# Substitutions in a minibinder against a MarR family regulator

The target is a DNA-binding transcriptional regulator of the MarR family.

Target sequence: MSAPHWLSPAEQRAWRTHLALNKLLLHRLDRELQEYSLSLNDYEILVNLSESPDRRMRMSDLADATIQSRSRLSHQISRMEAKGLVRREDCRDDRRGTFAVLTDEGWETIQRVAPSHVLSVREHFVDRLTDEQLAAIETWYAPIVDHLKKLR

Starting binder: MSPELREQIRQAREAYLEVKRYQAELNGMGVYINIWAYLSSPTGDGYFDDNPEALEVFRQARRAWKRFKRLFFRLKRDFGEDAADDVWSDLRHL

Predicted complex (target, then binder):
Amino acid sequence: MSAPHWLSPAEQRAWRTHLALNKLLLHRLDRELQEYSLSLNDYEILVNLSESPDRRMRMSDLADATIQSRSRLSHQISRMEAKGLVRREDCRDDRRGTFAVLTDEGWETIQRVAPSHVLSVREHFVDRLTDEQLAAIETWYAPIVDHLKKLR
Amino acid sequence: MSPELREQIRQAREAYLEVKRYQAELNGMGVYINIWAYLSSPTGDGYFDDNPEALEVFRQARRAWKRFKRLFFRLKRDFGEDAADDVWSDLRHL
């Protein structure tokens, strides 16, 4: 039986550094959003809806945009409804279609929070890298992201 | 699809792509602000106070976005919510 292709020491260090960055950065951004009673996932939903011309999206489109299963998105939307940030609408002519709609409170929330969140992303990530390093992140990760999206 | 719907979709798509081109133009100038969050904001201009060239590009993007919204809501009025929702579902992938 041939041995599996174990990670080399350099590959292991890179992998562990990536995992640590991801866990620490996302946790930090999520903690800072708690000041506004939001999770990072809540913020992503608000952004997507706010960018729609009528502040509504099909649940399937929103799940795709936020890279979530429909089940996880449905639970997320329910929690956000309880906070008054979004609401569900059923399709009038298609009983199986459901939309998420940004409330006035949700719109006001994303407008108030977005500037602070962008500053946090700069402080904790963007401003710690050179322009060359930032450009390289997109180049290095884009093919991996494309590969993983095809598996969904 | 009716010729009228096809033409309205074409016009809305053109305005939407114009906004995307202005985002790319800003990025080419080294300005990486995600304008989509600010196109409808009454204080959006303030993010560009120190950069008049970028401010002009952002204002062009905002005009294109207003044009897109006008076309989108016309399409919604003329052909219904389902048609408008399908258009947005298609455009958001561009």

Every structure and outcome here is a computer prediction, not something measured at the bench.

## Lys69→Asp

Binder Lys69, in helix 3, only grazes target Pro53. In the prediction, Lys69→Asp appears highly detrimental to binding, so the starting design remains the incumbent.

The mutant cannot be placed reliably on the target. Since target Pro53 lies between the acidic Glu51 and Asp54, a long, positive side chain may suit this neighborhood. Aspartate is also a poorer helix former.

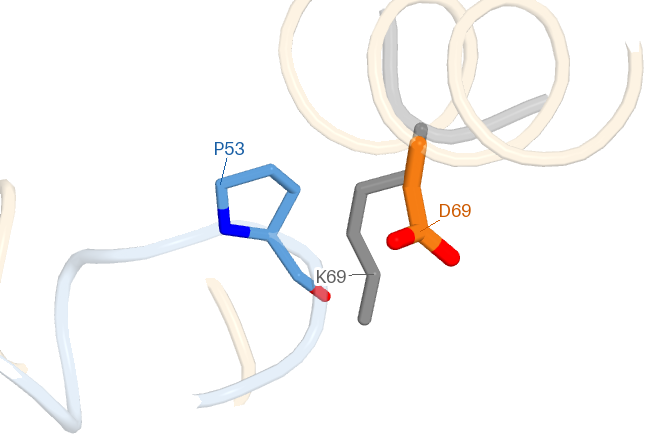
Lys69→Asp overlaid on the earlier pose near target Pro53, with the old side chain gray, the new one orange and target residues blue. Only one of the repeated predictions is pictured each time, with dashes for its possible hydrogen bonds; a bond that most other predictions lack is treated as absent in the text.

## Trp36→Leu and Arg92→Tyr

Binder loop residue Trp36 brushes target Glu51. Binder Arg92, in helix 4, lies against target Met57 and Asp61, hydrogen-bonds to the Asp61 backbone and forms a salt bridge with Asp64. What the pair does to predicted binding is strengthen it greatly, and this mutant becomes the incumbent.

Leu36 settles against target Glu51, which also gains contacts with binder Asn34 and Trp88. Tyr92 keeps the Met57 and Asp61 contacts, hydrogen-bonds to Asp64 and reaches target Ala65. The smaller leucine may let the loop seat better, but this mutant cannot separate the substitutions.

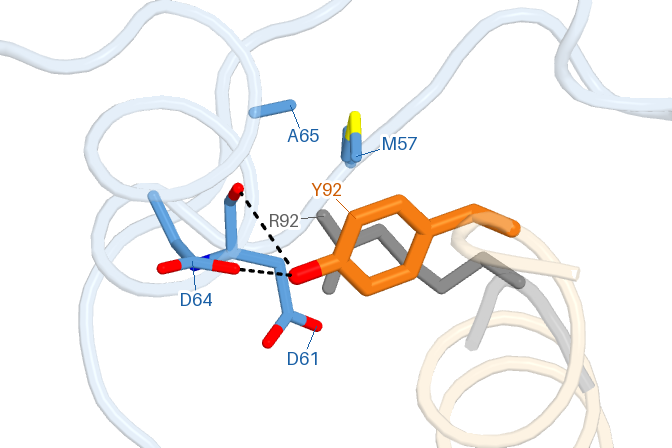
Arg92→Tyr with target Met57, Asp61, Asp64 and Ala65.

## Phe68→Met

Binder Phe68, in helix 3, rests on target Pro53. The predicted call on Phe68→Met: worse, so phenylalanine stays.

Met68 still meets Pro53, although binder Tyr92 loses its hydrogen bond to the target Asp61 backbone. Aromatic faces stack well against proline rings, and a flexible methionine probably makes a poorer partner.

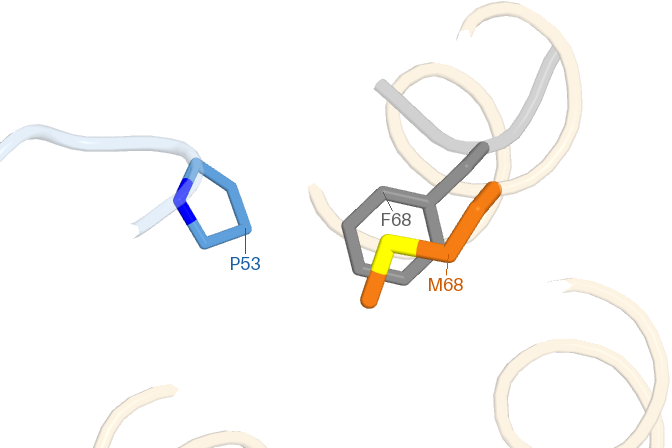
Phe68→Met beside target Pro53.

## Ser40→Asp

Binder Ser40 sits in a loop against target Trp107. Following Ser40→Asp, the modelled complex shows essentially unchanged binding, and the incumbent keeps serine.

Asp40 makes the same contact, which suggests that this spot accepts a small polar residue with or without a negative charge.

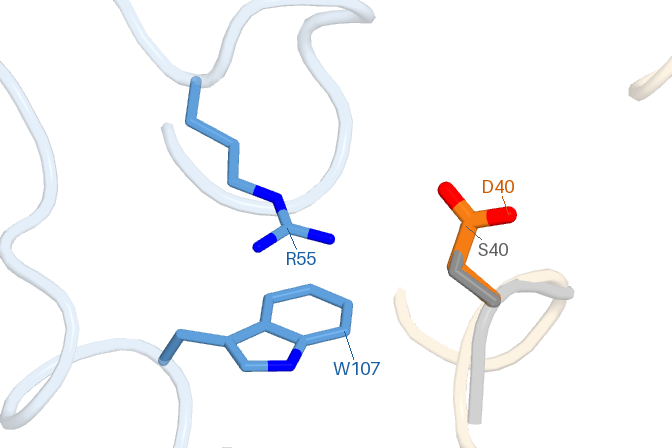
Ser40→Asp with target Arg55 and Trp107.

## Tyr32→Leu and Asp86→Leu

Binder loop residue Tyr32 contacts target Leu134, while Asp86 in binder helix 4 forms salt bridges with target Arg58 and Arg96. This mutant is predicted to lose much of its affinity for the target and is dropped.

No dependable bound arrangement emerges. Leucine cannot pair with the arginines, and losing the tyrosine might unsettle the loop, so either substitution could be responsible.

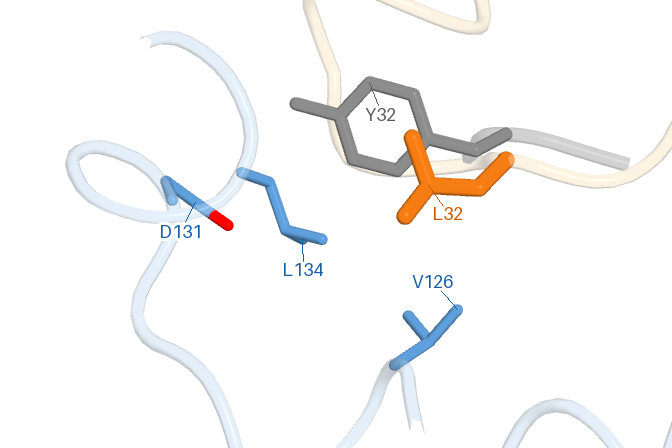
Tyr32→Leu overlaid on the earlier pose, with target Val126, Asp131 and Leu134.

## Phe73→Ala and Tyr92→Gln

Binder Phe73, in helix 3, covers target Pro53 and Asp54, and binder Tyr92 spans target Met57, Asp61, Asp64 and Ala65. Given these substitutions, the mutant is expected to fall far short of the incumbent in binding, so neither is kept.

Neither new residue holds a consistent contact, and binder Phe72 loses touch with target Asp54. A new hydrogen bond from binder Trp88 to target Ser52 evidently does not compensate. Shrinking large side chains on both helices probably removes too much buried surface.

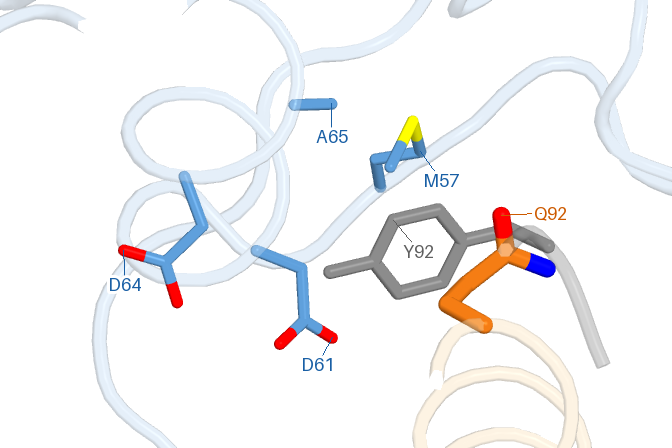
Tyr92→Gln with target Met57, Asp61, Asp64 and Ala65.

## Ser89→Lys

Binder Ser89, in helix 4, hydrogen-bonds to target Arg58 and Asp61. Ser89→Lys appears severely detrimental to predicted binding, and serine stays.

Lys89 forms a salt bridge with Asp61, but the Arg58 hydrogen bond disappears, as does the contact between binder Tyr32 and target Leu134. A long cation probably fits poorly next to Arg58, even with an acidic partner available.

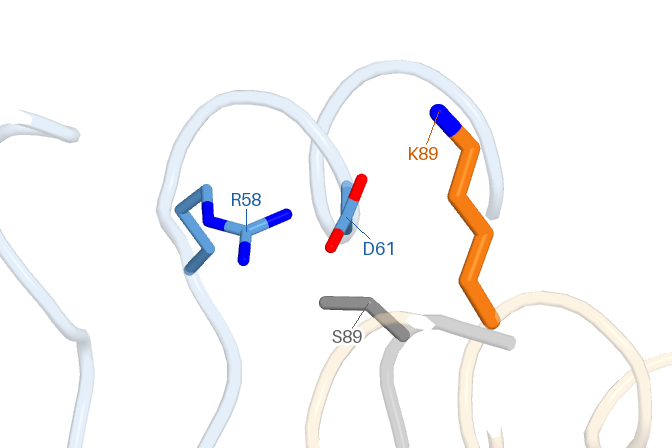
Ser89→Lys with target Arg58 and Asp61.

## Asp82→Glu

Binder Asp82, in helix 4, lies against target Arg96, making a salt bridge and a hydrogen bond from its own backbone. What Asp82→Glu does to computed binding is leave it about as is, so the incumbent stands.

Glu82 has no lasting target contact, and binder Asp86 also loses its bridge to Arg96. That target loop residue seems to contribute little, perhaps because water competes well for its charge.

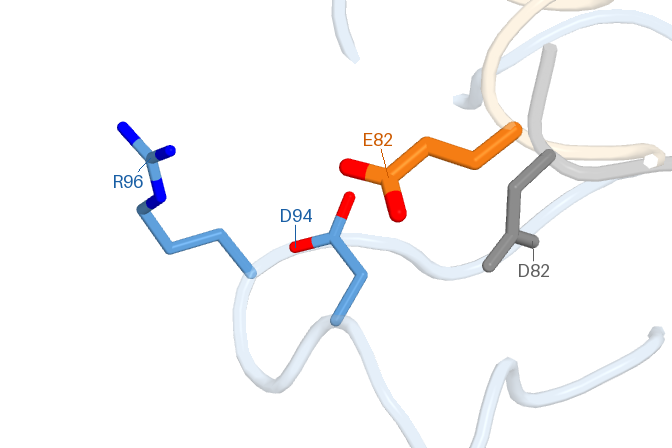
Asp82→Glu with target Asp94 and Arg96.

## Phe72→Tyr and Tyr92→Pro

Binder Phe72, in helix 3, presses against target Pro53 and Asp54, while binder Tyr92 covers the target patch around Met57 and Asp61. The predicted call on this pair: far worse, and both are discarded.

The model finds no trustworthy placement. Proline lacks a backbone NH and could distort the end of helix 4, though the added hydroxyl at position 72 may also interfere.

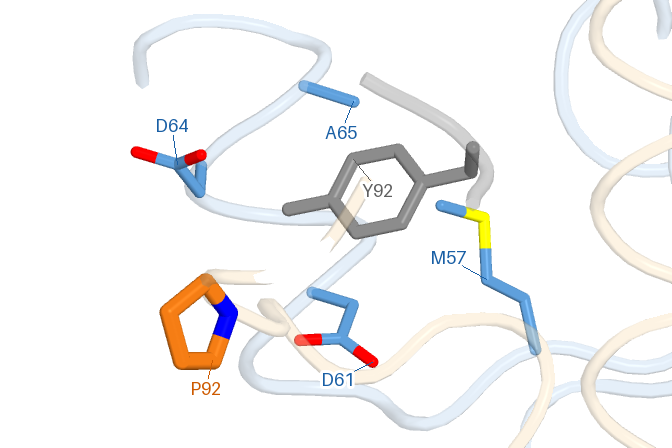
Tyr92→Pro overlaid on the earlier pose, with target Met57, Asp61, Asp64 and Ala65.

## Lys69→Thr and Phe72→Met

In binder helix 3, Lys69 skims target Pro53, and Phe72 sits against target Pro53 and Asp54. Following these substitutions, the modelled complex shows badly impaired binding, so the incumbent is unchanged.

The placement is too uncertain to read contacts from. As in earlier mutants, losing Lys69 or an aromatic ring beside Pro53 may hurt, and β-branched threonine is a poor helix former. Their shares of the loss are unknown.

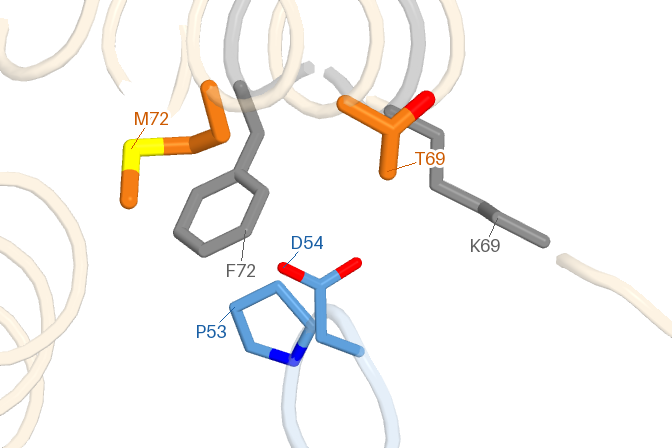
Phe72→Met and Lys69→Thr with target Pro53 and Asp54.

## Trp65→Tyr

Binder Trp65 is another helix 3 aromatic lying against target Pro53. The Trp65→Tyr mutant is predicted to keep roughly the affinity of the incumbent, which retains tryptophan.

Tyr65 makes only glancing contact with target Glu51 and Pro53. Close packing seems less important here than at binder position 68, at least while the residue remains aromatic.

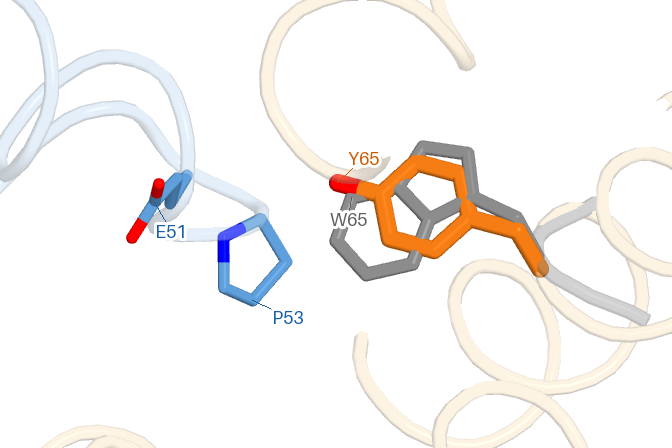
Trp65→Tyr with target Glu51 and Pro53.

## Asp85→Asn

Binder Asp85, in helix 4, forms a salt bridge with target Arg56 and touches Phe99, but also sits near the target's negative Asp54. Given Asp85→Asn, the mutant is expected to about equal the incumbent in binding, and it is not adopted.

Asn85 keeps the Phe99 contact and hydrogen-bonds to target Asp94. Removing the charge eliminates both an attraction and a repulsion, which may roughly cancel.

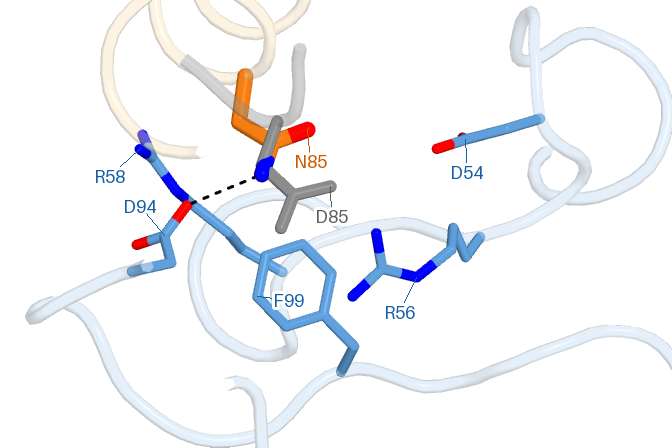
Asp85→Asn with target Asp54, Arg56, Arg58, Asp94 and Phe99.

## Tyr47→Phe and Trp88→His

Binder Tyr47, in helix 2, contacts target Pro115, and binder Trp88, in helix 4, lies across target Glu51, Ser52 and Pro53. The pair appears strongly detrimental to modelled binding and is set aside.

Phe47 contacts target Val118 instead, His88 no longer reaches Glu51, and binder Tyr92 loses its hold on target Asp61. Histidine may be too small to replace the indole, although the missing hydroxyl at position 47 could contribute.

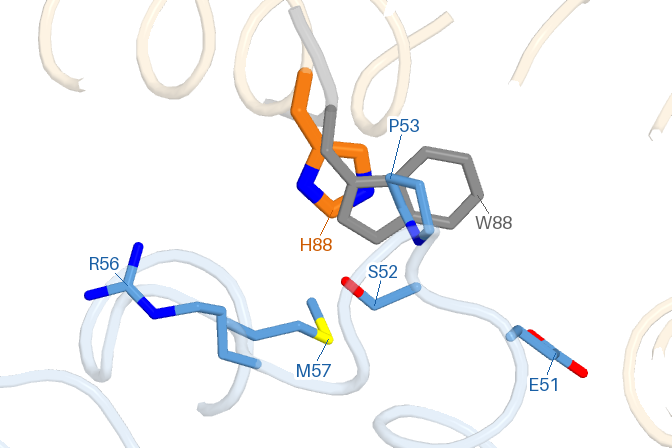
Trp88→His with target Glu51, Ser52, Pro53, Arg56 and Met57.

## Ala37→Ile and Asp85→Ala

Binder loop residue Ala37 lightly touches target Ser50, Glu51 and Gln111. Binder Asp85 still sits among target Asp54, Arg56 and Phe99. What these substitutions do to predicted binding is strengthen it, and both enter the new incumbent.

Ile37 nestles against target Gln111, and binder Tyr38 gains a hydrogen bond to that residue's backbone. Ala85 fits against target Arg58 and Phe99. Better filling around the loop and relief of repulsion from Asp54 could both help, though the asparagine mutant suggests that removing the charge is not enough by itself.

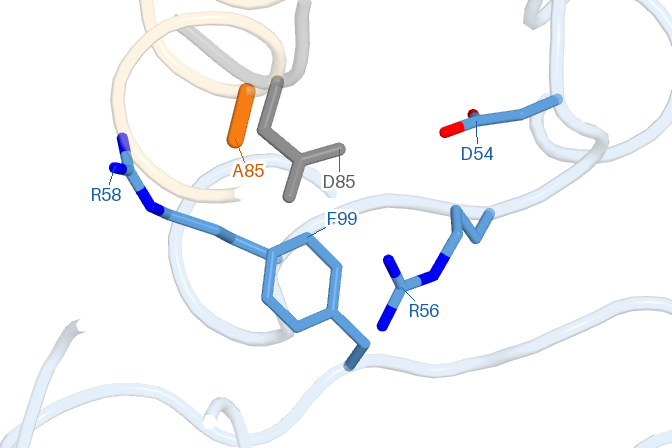
Asp85→Ala with target Asp54, Arg56, Arg58 and Phe99.

## Tyr92→Arg

This substitution restores the starting residue at binder position 92, where tyrosine contacts target Met57, Asp61 and Ala65. The predicted call on Tyr92→Arg: better, making this mutant the incumbent.

Binder Arg92 keeps the Met57 contact and now hydrogen-bonds to target Asn48. Binder Ile37 and Tyr47 gain hydrogen bonds to target Trp107 and Gln111 respectively, while binder Ser89 loses its bond to Asp61. Arginine's flexible reach may suit the way the altered binder sits. This also hints that Leu36 drove the earlier paired gain, although the background has since changed.

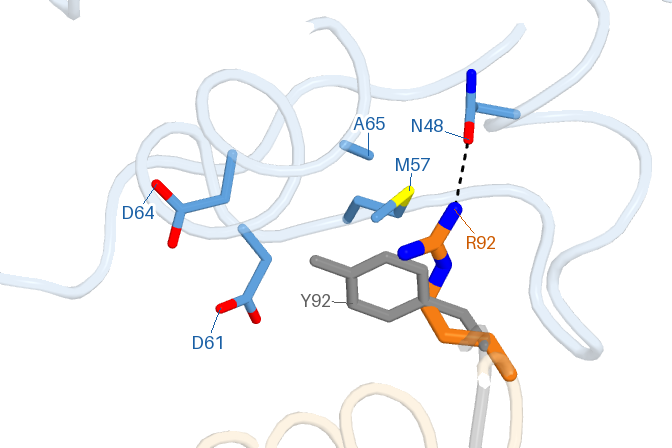
Tyr92→Arg with target Asn48, Met57, Asp61, Asp64 and Ala65.

## Lys76→Asp

Binder Lys76, in helix 3, forms a salt bridge with target Asp54 but lies near the target's positive Arg56. Following Lys76→Asp, the computed complex shows about the same binding, so lysine stays.

Asp76 pairs with the target's own Arg92, which binder Glu81 now contacts too. This mixed-charge surface apparently offers a partner to either sign.

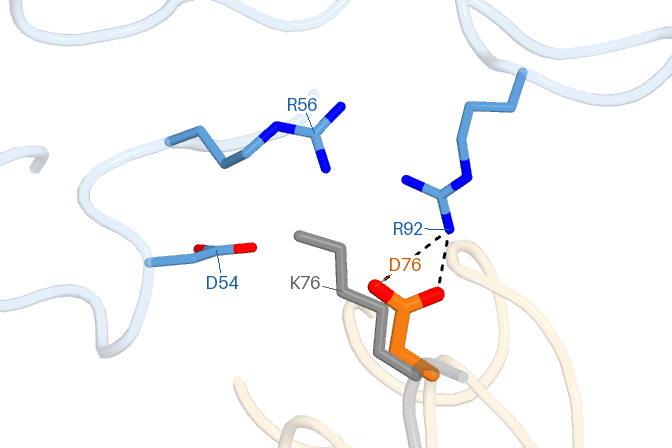
Lys76→Asp with target Asp54, Arg56 and Arg92.

## Glu81→Asp and Arg92→Pro

In binder helix 4, Glu81 forms a salt bridge with target Arg56, and Arg92 engages target Asn48 and Met57. This mutant is predicted to lose a great deal of affinity and is rejected.

Asp81 preserves the bridge, but Pro92 makes no stable contact. The binder shifts, and its Ile37, Ser40 and Ser41 lose interactions with target Trp107. Proline is the likelier culprit, since both mutants carrying it fare badly, but it is never tested alone.

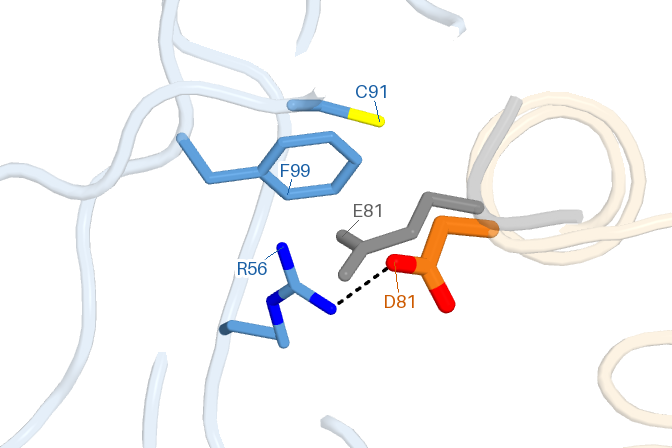
Glu81→Asp with target Arg56, Cys91 and Phe99.

## Tyr47→Leu and Asp86→Glu

Binder Tyr47 now hydrogen-bonds to the backbone of target Gln111, and binder Asp86 pairs with target Arg58. Given these substitutions, the mutant is expected to roughly match the incumbent in binding, and neither is carried forward.

Leu47 has no persistent target contact. Glu86 keeps the Arg58 bridge, while binder Asp82 loses its own. The tyrosine's hydrogen bond looks dispensable, and either acid seems to serve at position 86.

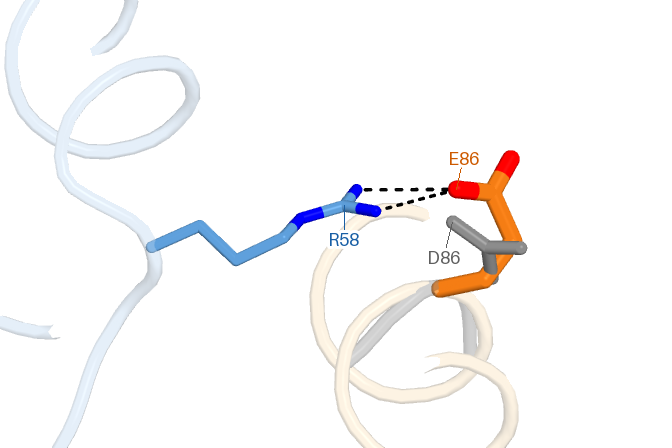
Asp86→Glu beside target Arg58.

## What this target wants from a binder

The best design overall carries Trp36→Leu, Ala37→Ile and Asp85→Ala. It has a confidently modelled interface and is predicted to bind far better than the start.

Final binder: MSPELREQIRQAREAYLEVKRYQAELNGMGVYINILIYLSSPTGDGYFDDNPEALEVFRQARRAWKRFKRLFFRLKRDFGEDAAADVWSDLRHL

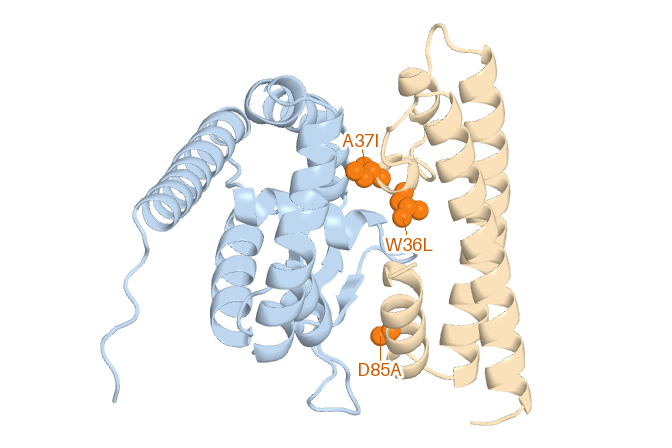
The whole final complex, with the target pale blue, the binder pale orange and side chains that differ from the start as orange spheres.

The predictions favor an aromatic cradle for the target loop around Pro53, built from binder Trp65, Phe68, Phe72, Phe73 and Trp88. The case for a ring is cleanest at position 68, and position 65 tolerates tyrosine. Evidence for the others comes from paired substitutions.

In the binder loop, they favor aliphatic Leu36 and Ile37 against target Glu51 and Gln111, though neither is tested alone. Along binder helix 4, they favor a small Ala85 against target Phe99, an acid at 86 facing target Arg58, and a compact Ser89. With these in place, arginine is preferred to tyrosine at 92, where it reaches target Asn48 and Met57.

On the binder, the predictions argue against aspartate at 69, lysine at 89 and swapping the cradle's rings for smaller or nonaromatic side chains, and probably against proline at 92. Binder positions 40, 76 and 82 are more forgiving. Salt bridges alone are a poor guide here, since a mutant can gain one and fare far worse, or lose one at no apparent cost.